The binder covers a surface of helix, strand and loop on a thioredoxin-like fold domain-containing protein from Methanococcus voltae, where acidic side chains lie among nonpolar and aromatic ones.

Target sequence: MSSKLVFKVYGLGCASCNKLFKDLNDAISDLKEAELKDYETEVLKVEDPKEIFKDVLNIPGLAINDEIMFEQEKPDKKQLIELIKEYLATEN

The binder is a nanobody, and its starting sequence is: QVQLQESGGGLVQAGGSLRLSCAASGITIIRAILAWYRQTPGKQRERIAIIRRNGRTKYVDSVKGRFTISRDDAKNTMYLQMNSLIPEDTAVYYCNLFRFARGRFQHFWGRGTQVTVSS

Here is the predicted structure of the unmutated complex.
């Protein structure tokens, strides 16, 4: 199984997109000694409109290992923690 | 309202094949992760196959190479092709749809369909 998770945050630099990026990094940090302890993590911003609209129709969006988890959503840190936990449960 | 309806279960001889279908209504499967579970009496429900929005699949070892999960987003239906069936595959099979929407996970379950494999 992969031991690496690549998170892509889709956005054009708006306040909602920047908050998602911050909340995601905070969520990952909270999980690094727990559910993510055996994972290498990387968080990327995708801000080129041509690249964004290959994957999603609406922003902000999030992908994990190129699977689109949502678009046009603004989950907070707590909701992102639950999203990551559920993703890991379905990978096993 | 959201409904998942399994079909295609039944009685089959060992070595035989069945194809299960799960038709969704009231929700599109396009934005969902789809899975098949099975349960025998006295045991916990076990996820045996999962298919993601991008088509990537995973299986438990006991069904790998024999079972194939697939999705037809245009027909709003997912499938489980079961080949080389053995009596140990006897169980109630449930389809499961889940997605992240409105800031939370939403899980939907079918009622289940019985599969019985005789020796």
């Amino acid at each position: 199984m992969s031991s690496k998770l690549v998170f892509k945050v889709y956005g054009l630099g708006c306040a909602s997109c920047n908050k998602l990026f911050k909340d995601l990094n905070d969520a990952i940090s909270d999980l690094k000694e727990a559910e993510l302890k055996d994972y290498e993590t990387e968080v990327l911003k995708v801000e080129d409109p041509k690249e964004i609209f290959k994957d999603v129709l609406n922003i902000p969006g999030l992908a994990i290992n190129d699977e689109i988890m949502f678009e046009q959503e603004k989950p907070d840190k707590k909701q992102l923690i639950e999203l990551i936990k559920e993703y890991l449960a379905t990978e096993n | 309202q959201v409904q998942l309806q399994e079909s295609g279960g039944g009685l089959v001889q060992a070595g035989g094949s069945l194809r299960l279908s799960c038709a969704a209504s009231g929700i599109t499967i396009i934005r969902a992760i789809l899975a098949w579970y099975r349960q025998t009496p006295g045991k916990q429900r076990e996820r045996i196959a999962i298919i993601r929005r991008n088509g990537r699949t995973k299986y438990v070892d006991s069904v790998k190479g024999r079972f194939t999960i697939s999705r037809d987003d245009a027909k709003n239906t997912m499938y489980l092709q079961m080949n080389s069936l053995i009596p140990e595959d006897t169980a109630v099979y449930y389809c499961n749809l889940f997605r992240f929407a409105r800031g939370r996970f939403q899980h939907f379950w079918g009622r289940g369909t019985q599969v019985t494999v005789s020796s």

Residues are numbered sequentially along each chain, not by an antibody scheme. All structures and effects on binding come from computation, and none is measured. Each round edits the parent, meaning the best design so far, and is compared with it.

Q: Would R31H, in the binder's CDR1, be expected to disrupt binding?

A: No, predicted binding looks undisturbed. Arg31 only grazes the target's Glu71, whereas histidine hydrogen-bonds to it and rests against the target's Ile68. These contacts, with some shifts in packing elsewhere, bring no net gain, so the parent stays.

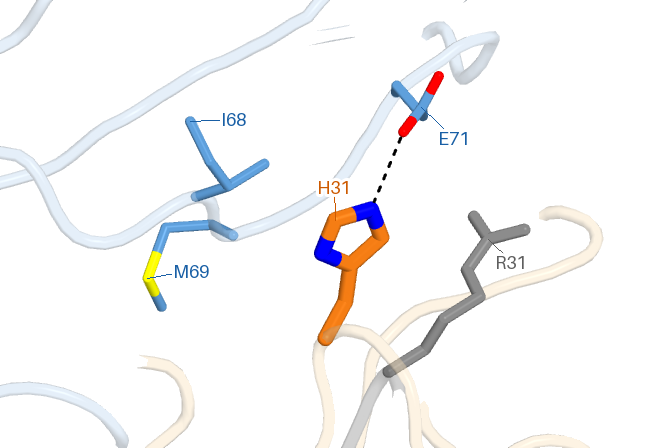
R31H beside the target's Ile68, Met69 and Glu71, with the old side chain gray, the new one orange and target residues blue. Here and below, any dashes link polar atoms that lie close in one sampled model; the text follows the consensus of the predictions, so the two can differ.

Q: Do R52Y in CDR2 and R102N in CDR3 together increase predicted binding, decrease it or leave it unchanged?

A: They decrease it. In the parent, Arg52 forms salt bridges with the target's Glu67 and Glu91, lies against Tyr87 and hydrogen-bonds to Thr90. Arg102 bonds to the target's Glu73 through its backbone. The variant cannot be placed with confidence and is dropped. Losing the charge at 52 is a plausible cause, though the edits are not separated.

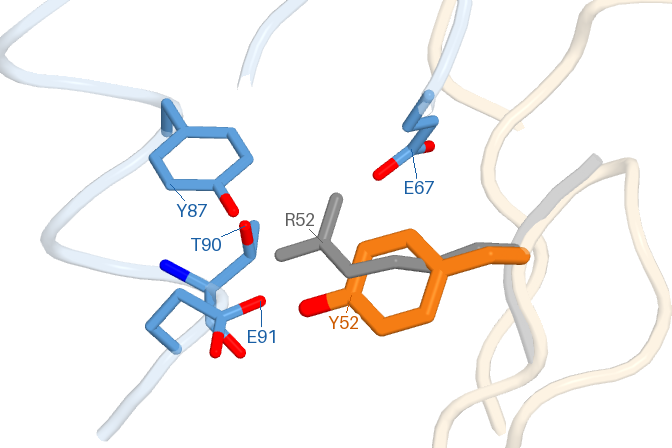
R52Y, laid onto the parent's pose, with the target's Glu67, Tyr87, Thr90 and Glu91.

Q: Is the variant with F100W and F105W, both in CDR3, predicted to be a poorer binder than the parent?

A: No, it is predicted to be a better one. Trp100 keeps phenylalanine's packing against the target's Phe70, Pro75 and Leu83, reaches Gln79 and hydrogen-bonds to Glu73. Trp105 keeps the target's Leu83 and Glu86, adds Met69 and Tyr87, and hydrogen-bonds to the backbone of Glu82 and Leu83.

Tryptophan offers a broader ring and an NH donor, which seem to suit this partly nonpolar patch, although the binder's Arg56 gives up its salt bridge to the target's Glu67. This round cannot divide the credit, and both edits enter the new parent.

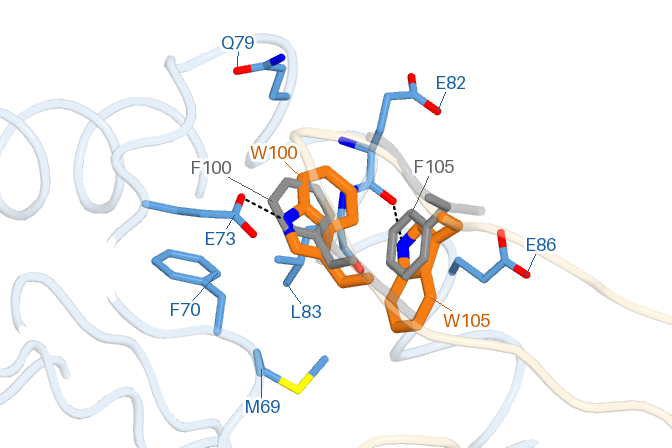
F100W and F105W among the target's Met69, Phe70, Glu73, Gln79, Glu82, Leu83 and Glu86.

Q: If we swap in R52A, does the modelled binder hold the target any differently?

A: Yes, it is predicted to lose some hold. Alanine only brushes the target's Glu67, giving up the salt bridges to Glu67 and Glu91 and the contacts with Tyr87 and Thr90. As a lone edit, it suggests that the long, charged side chain matters here. Arg52 stays.

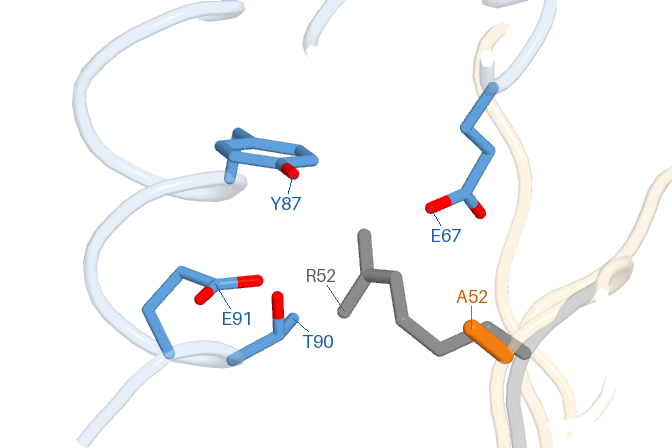
R52A facing the target's Glu67, Tyr87, Thr90 and Glu91.

Q: Is R104S, in CDR3, tolerated without loss of predicted affinity?

A: Yes, predicted affinity is about the same. Neither arginine nor serine makes lasting contact with the target, so this charge appears dispensable even near an acidic surface. With nothing gained, the parent is kept.

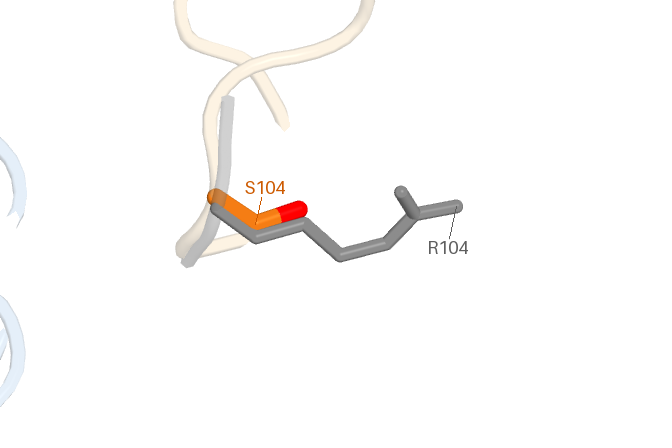
R104S, with no target residue close enough to be drawn.

Q: Do R52M and R56P, both in CDR2, make this a weaker binder in the model?

A: Yes, the predicted binding is far weaker, and the pair is discarded. Methionine has length but no charge for the target's Glu67 and Glu91. Proline cannot replace Arg56's salt bridge to the target's Glu91, and it restricts the backbone. No reliable pose emerges, so these explanations are inferences, and each edit's share is unknown.

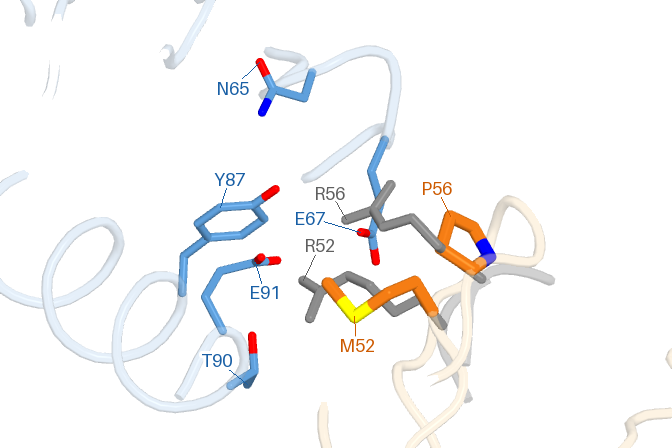
R52M and R56P near the target's Asn65, Glu67, Tyr87, Thr90 and Glu91.

Q: Would F98N with A101L, both in CDR3, be expected to disrupt binding?

A: No, computed binding is much as before. Phe98 rests on the target's Thr90, while Asn98 hydrogen-bonds to Glu86, perhaps an even trade. Position 101 only skims the target's Glu73 as either alanine or leucine. Neither edit is carried forward.

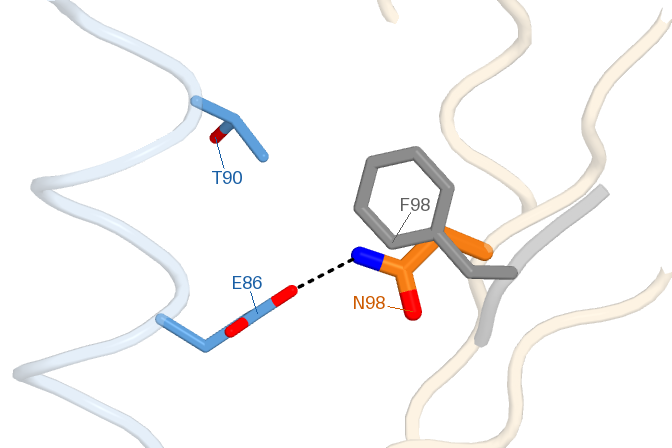
F98N beside the target's Glu86 and Thr90.

Q: How should the predicted effect of A101E with W105N be classified: increased, decreased or unchanged binding?

A: Predicted binding is greatly decreased. Asn105 touches only the target's Glu86, losing the packing on Met69, Leu83 and Tyr87 and the backbone hydrogen bonds. Glu101 makes little contact but brings a negative charge near the target's Glu73. The binder's Arg52 and Lys58 also lose packing, and new contacts elsewhere do not compensate. The parent stays.

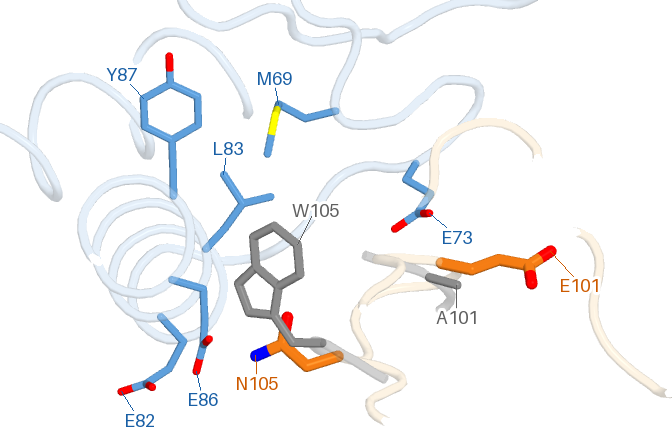
W105N and A101E with the target's Met69, Glu73, Glu82, Leu83, Glu86 and Tyr87.

Q: Is W105N alone predicted to give a poorer binder than the parent?

A: Yes, a poorer one in the model, and it is set aside. Asparagine again reaches only the target's Glu86, and seems too small and polar to cover the patch around Leu83. The loss is milder than with A101E included, which suggests that Glu101 adds a cost in that pairing, possibly by repelling the target's Glu73.

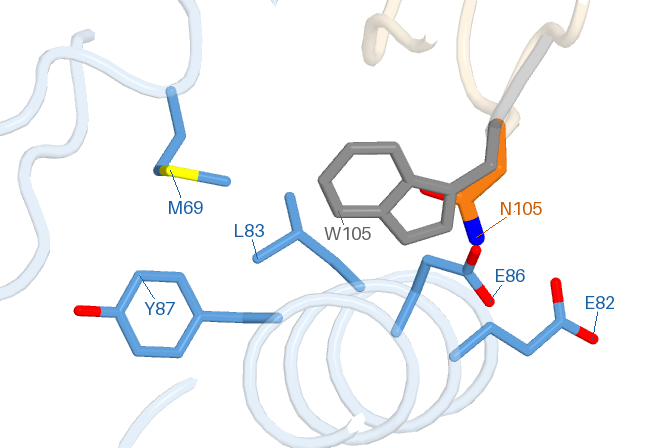
W105N beside the target's Met69, Glu82, Leu83, Glu86 and Tyr87.

Q: With I50V swapped into CDR2, does the predicted hold on the target change?

A: Yes, the modelled hold weakens. Ile50 sits against the target's Thr90, and valine, one carbon smaller, has no persistent target contact. Reach apparently matters even at this small nonpolar contact, and Ile50 is retained.

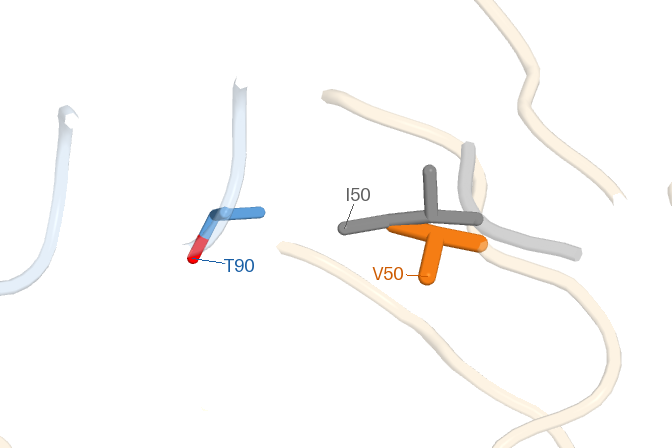
I50V next to the target's Thr90.

Q: Is W105Y tolerated without loss of computed affinity?

A: No, some computed affinity is lost. Tyrosine still lies against the target's Leu83 and Glu86 and bonds to the Leu83 backbone, but it misses Met69, Tyr87 and the Glu82 backbone. The binder's His107 also loses its hydrogen bond to the target's Glu86. A smaller ring with a donor seems only a partial substitute, so Trp105 stays.

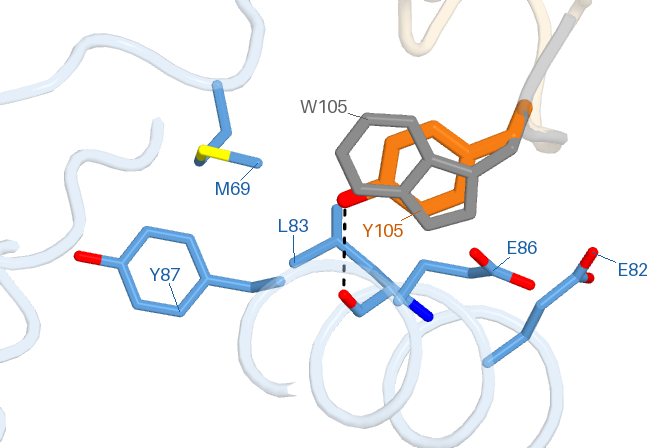
W105Y with the target's Met69, Glu82, Leu83, Glu86 and Tyr87.

Q: Are R56K and W100L together predicted to make a weaker binder?

A: Yes, a much weaker one in the model. Lysine keeps the charge that Arg56 offers the target's Glu91, but changes its shape. Leucine is smaller than Trp100, which spans the target's Phe70, Pro75, Gln79 and Leu83, and has no side-chain donor for Glu73. The variant's position on the target is too uncertain to show new contacts, and either edit could be responsible. Both are dropped.

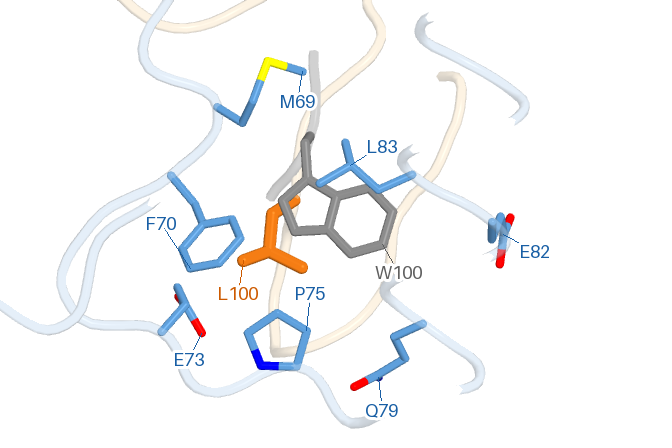
W100L among the target's Met69, Phe70, Glu73, Pro75, Gln79, Glu82 and Leu83.

Q: Would R102N with W105R be expected to disrupt binding?

A: Yes, predicted binding is severely disrupted. Asn102 preserves the backbone hydrogen bond to the target's Glu73. Arg105 forms salt bridges with the target's Glu82 and Glu86, but abandons Met69, Leu83, Tyr87 and tryptophan's backbone bonds. Charge pairing probably cannot replace that packing, though the edits are not tested apart. The parent is unchanged.

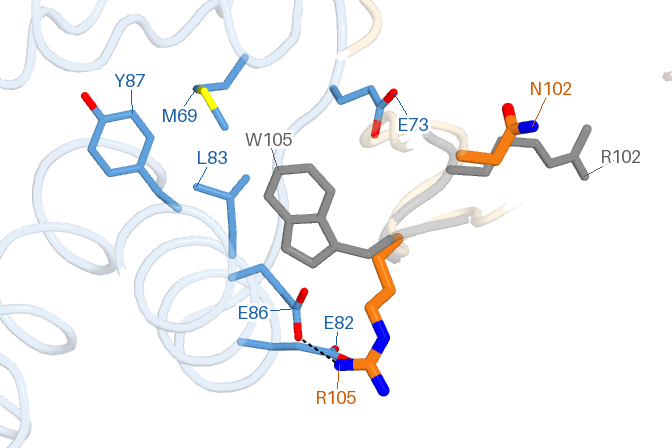
W105R and R102N with the target's Met69, Glu73, Glu82, Leu83, Glu86 and Tyr87.

Q: Does I33A, in CDR1, leave predicted binding increased, decreased or unchanged?

A: Predicted binding is increased. Ile33 lightly touches the target's Glu67 and Thr90, and alanine only grazes Glu67. The new contacts appear in CDR2, where Arg53 settles against the target's Glu67 and Arg56 hydrogen-bonds to its Tyr87. Removing bulk may give these arginines room to fit more closely. This variant becomes the parent.

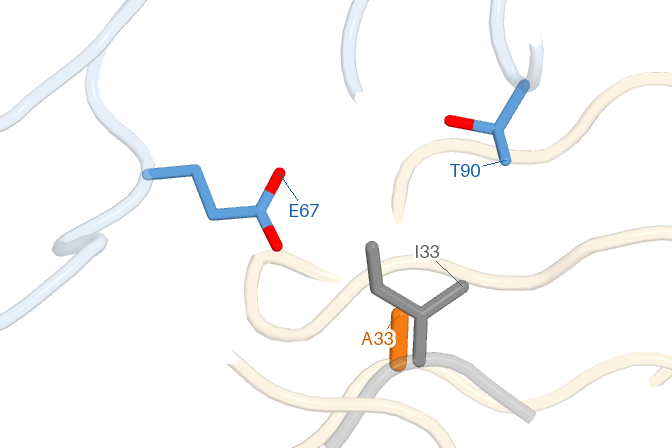
I33A near the target's Glu67 and Thr90.

Q: Is the R52N variant a poorer binder than the parent in the model?

A: Yes, it is predicted to be poorer. Asparagine touches and hydrogen-bonds to the target's Glu67, but forms no salt bridge and misses Tyr87, Thr90 and Glu91. The binder's Arg31 and Arg53 find new contacts, while Arg47, Arg53 and Arg56 lose hydrogen bonds. Polarity without length and charge seems insufficient, and Arg52 stays.

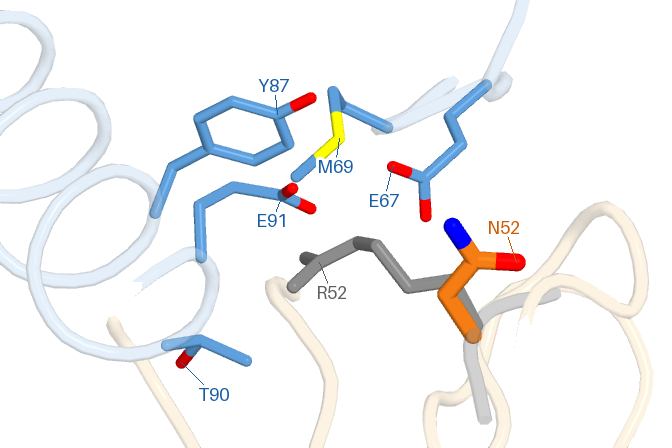
R52N with the target's Glu67, Met69, Tyr87, Thr90 and Glu91.

Q: If we swap in R102E, does the modelled binder hold on any differently?

A: Not really; the predicted hold is about the same. The hydrogen bond to the target's Glu73 comes from the binder's backbone and survives the charge reversal, which probably explains the tolerance. The parent is kept.

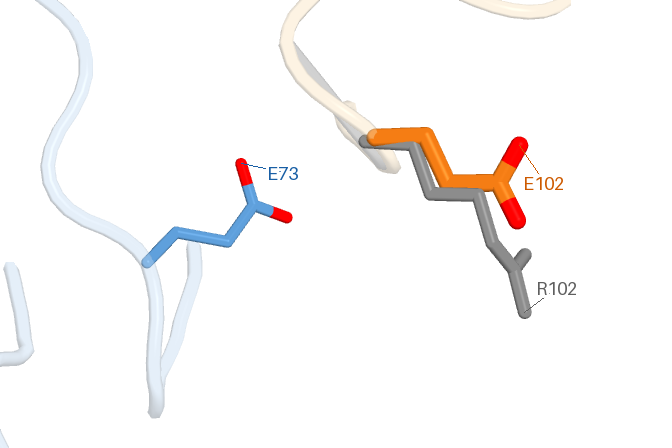
R102E beside the target's Glu73.

Q: Is W105F tolerated without loss of predicted affinity?

A: No, predicted affinity falls sharply, so Trp105 stays. Phenylalanine packs against the target's Met69, Leu83 and Glu86, but misses Tyr87 and has no donor for the backbone of Glu82 and Leu83. The binder's Ile50 also slips off the target's Thr90. This reversal supports a role for Trp105 in the earlier paired gain. The contacts do not fully explain why it costs more than asparagine did in the previous parent.

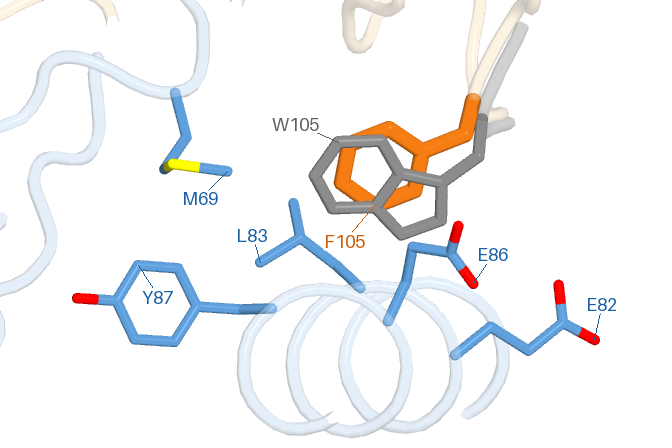
W105F with the target's Met69, Glu82, Leu83, Glu86 and Tyr87.

The best design carries I33A, F100W and F105W. It has a confidently modelled interface and is predicted to bind far better than the start.

Final sequence: QVQLQESGGGLVQAGGSLRLSCAASGITIIRAALAWYRQTPGKQRERIAIIRRNGRTKYVDSVKGRFTISRDDAKNTMYLQMNSLIPEDTAVYYCNLFRWARGRWQHFWGRGTQVTVSS

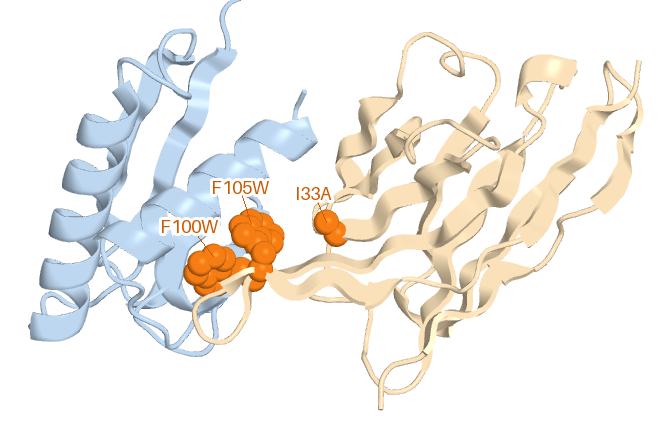
The whole final complex, with the target pale blue, the binder pale orange and the side chains that differ from the start as orange spheres.

The predictions favor broad aromatic side chains with hydrogen-bond donors over the target's patch around Leu83. Tryptophan at binder position 105 has the firmest support, since asparagine, tyrosine and phenylalanine each do worse as lone edits. Trp100 covers the neighboring target residues Phe70 and Pro75, though it is only ever changed alongside another residue.

At the target's Glu67 and Glu91, the predictions favor the length and positive charge of the binder's Arg52. Arg56 also pairs with the target's Glu91, but is never tested alone. Isoleucine at binder position 50 reaches the target's Thr90, and a small residue at 33 appears to leave room for CDR2.

Binder positions 31, 102 and 104 accept the lone edits tried, so positive charge seems useful chiefly where it has a well-placed partner. The predictions argue against shortening or neutralizing Arg52, trimming Ile50, replacing Trp105 with a smaller or charged residue and, more tentatively, placing an acid at binder position 101.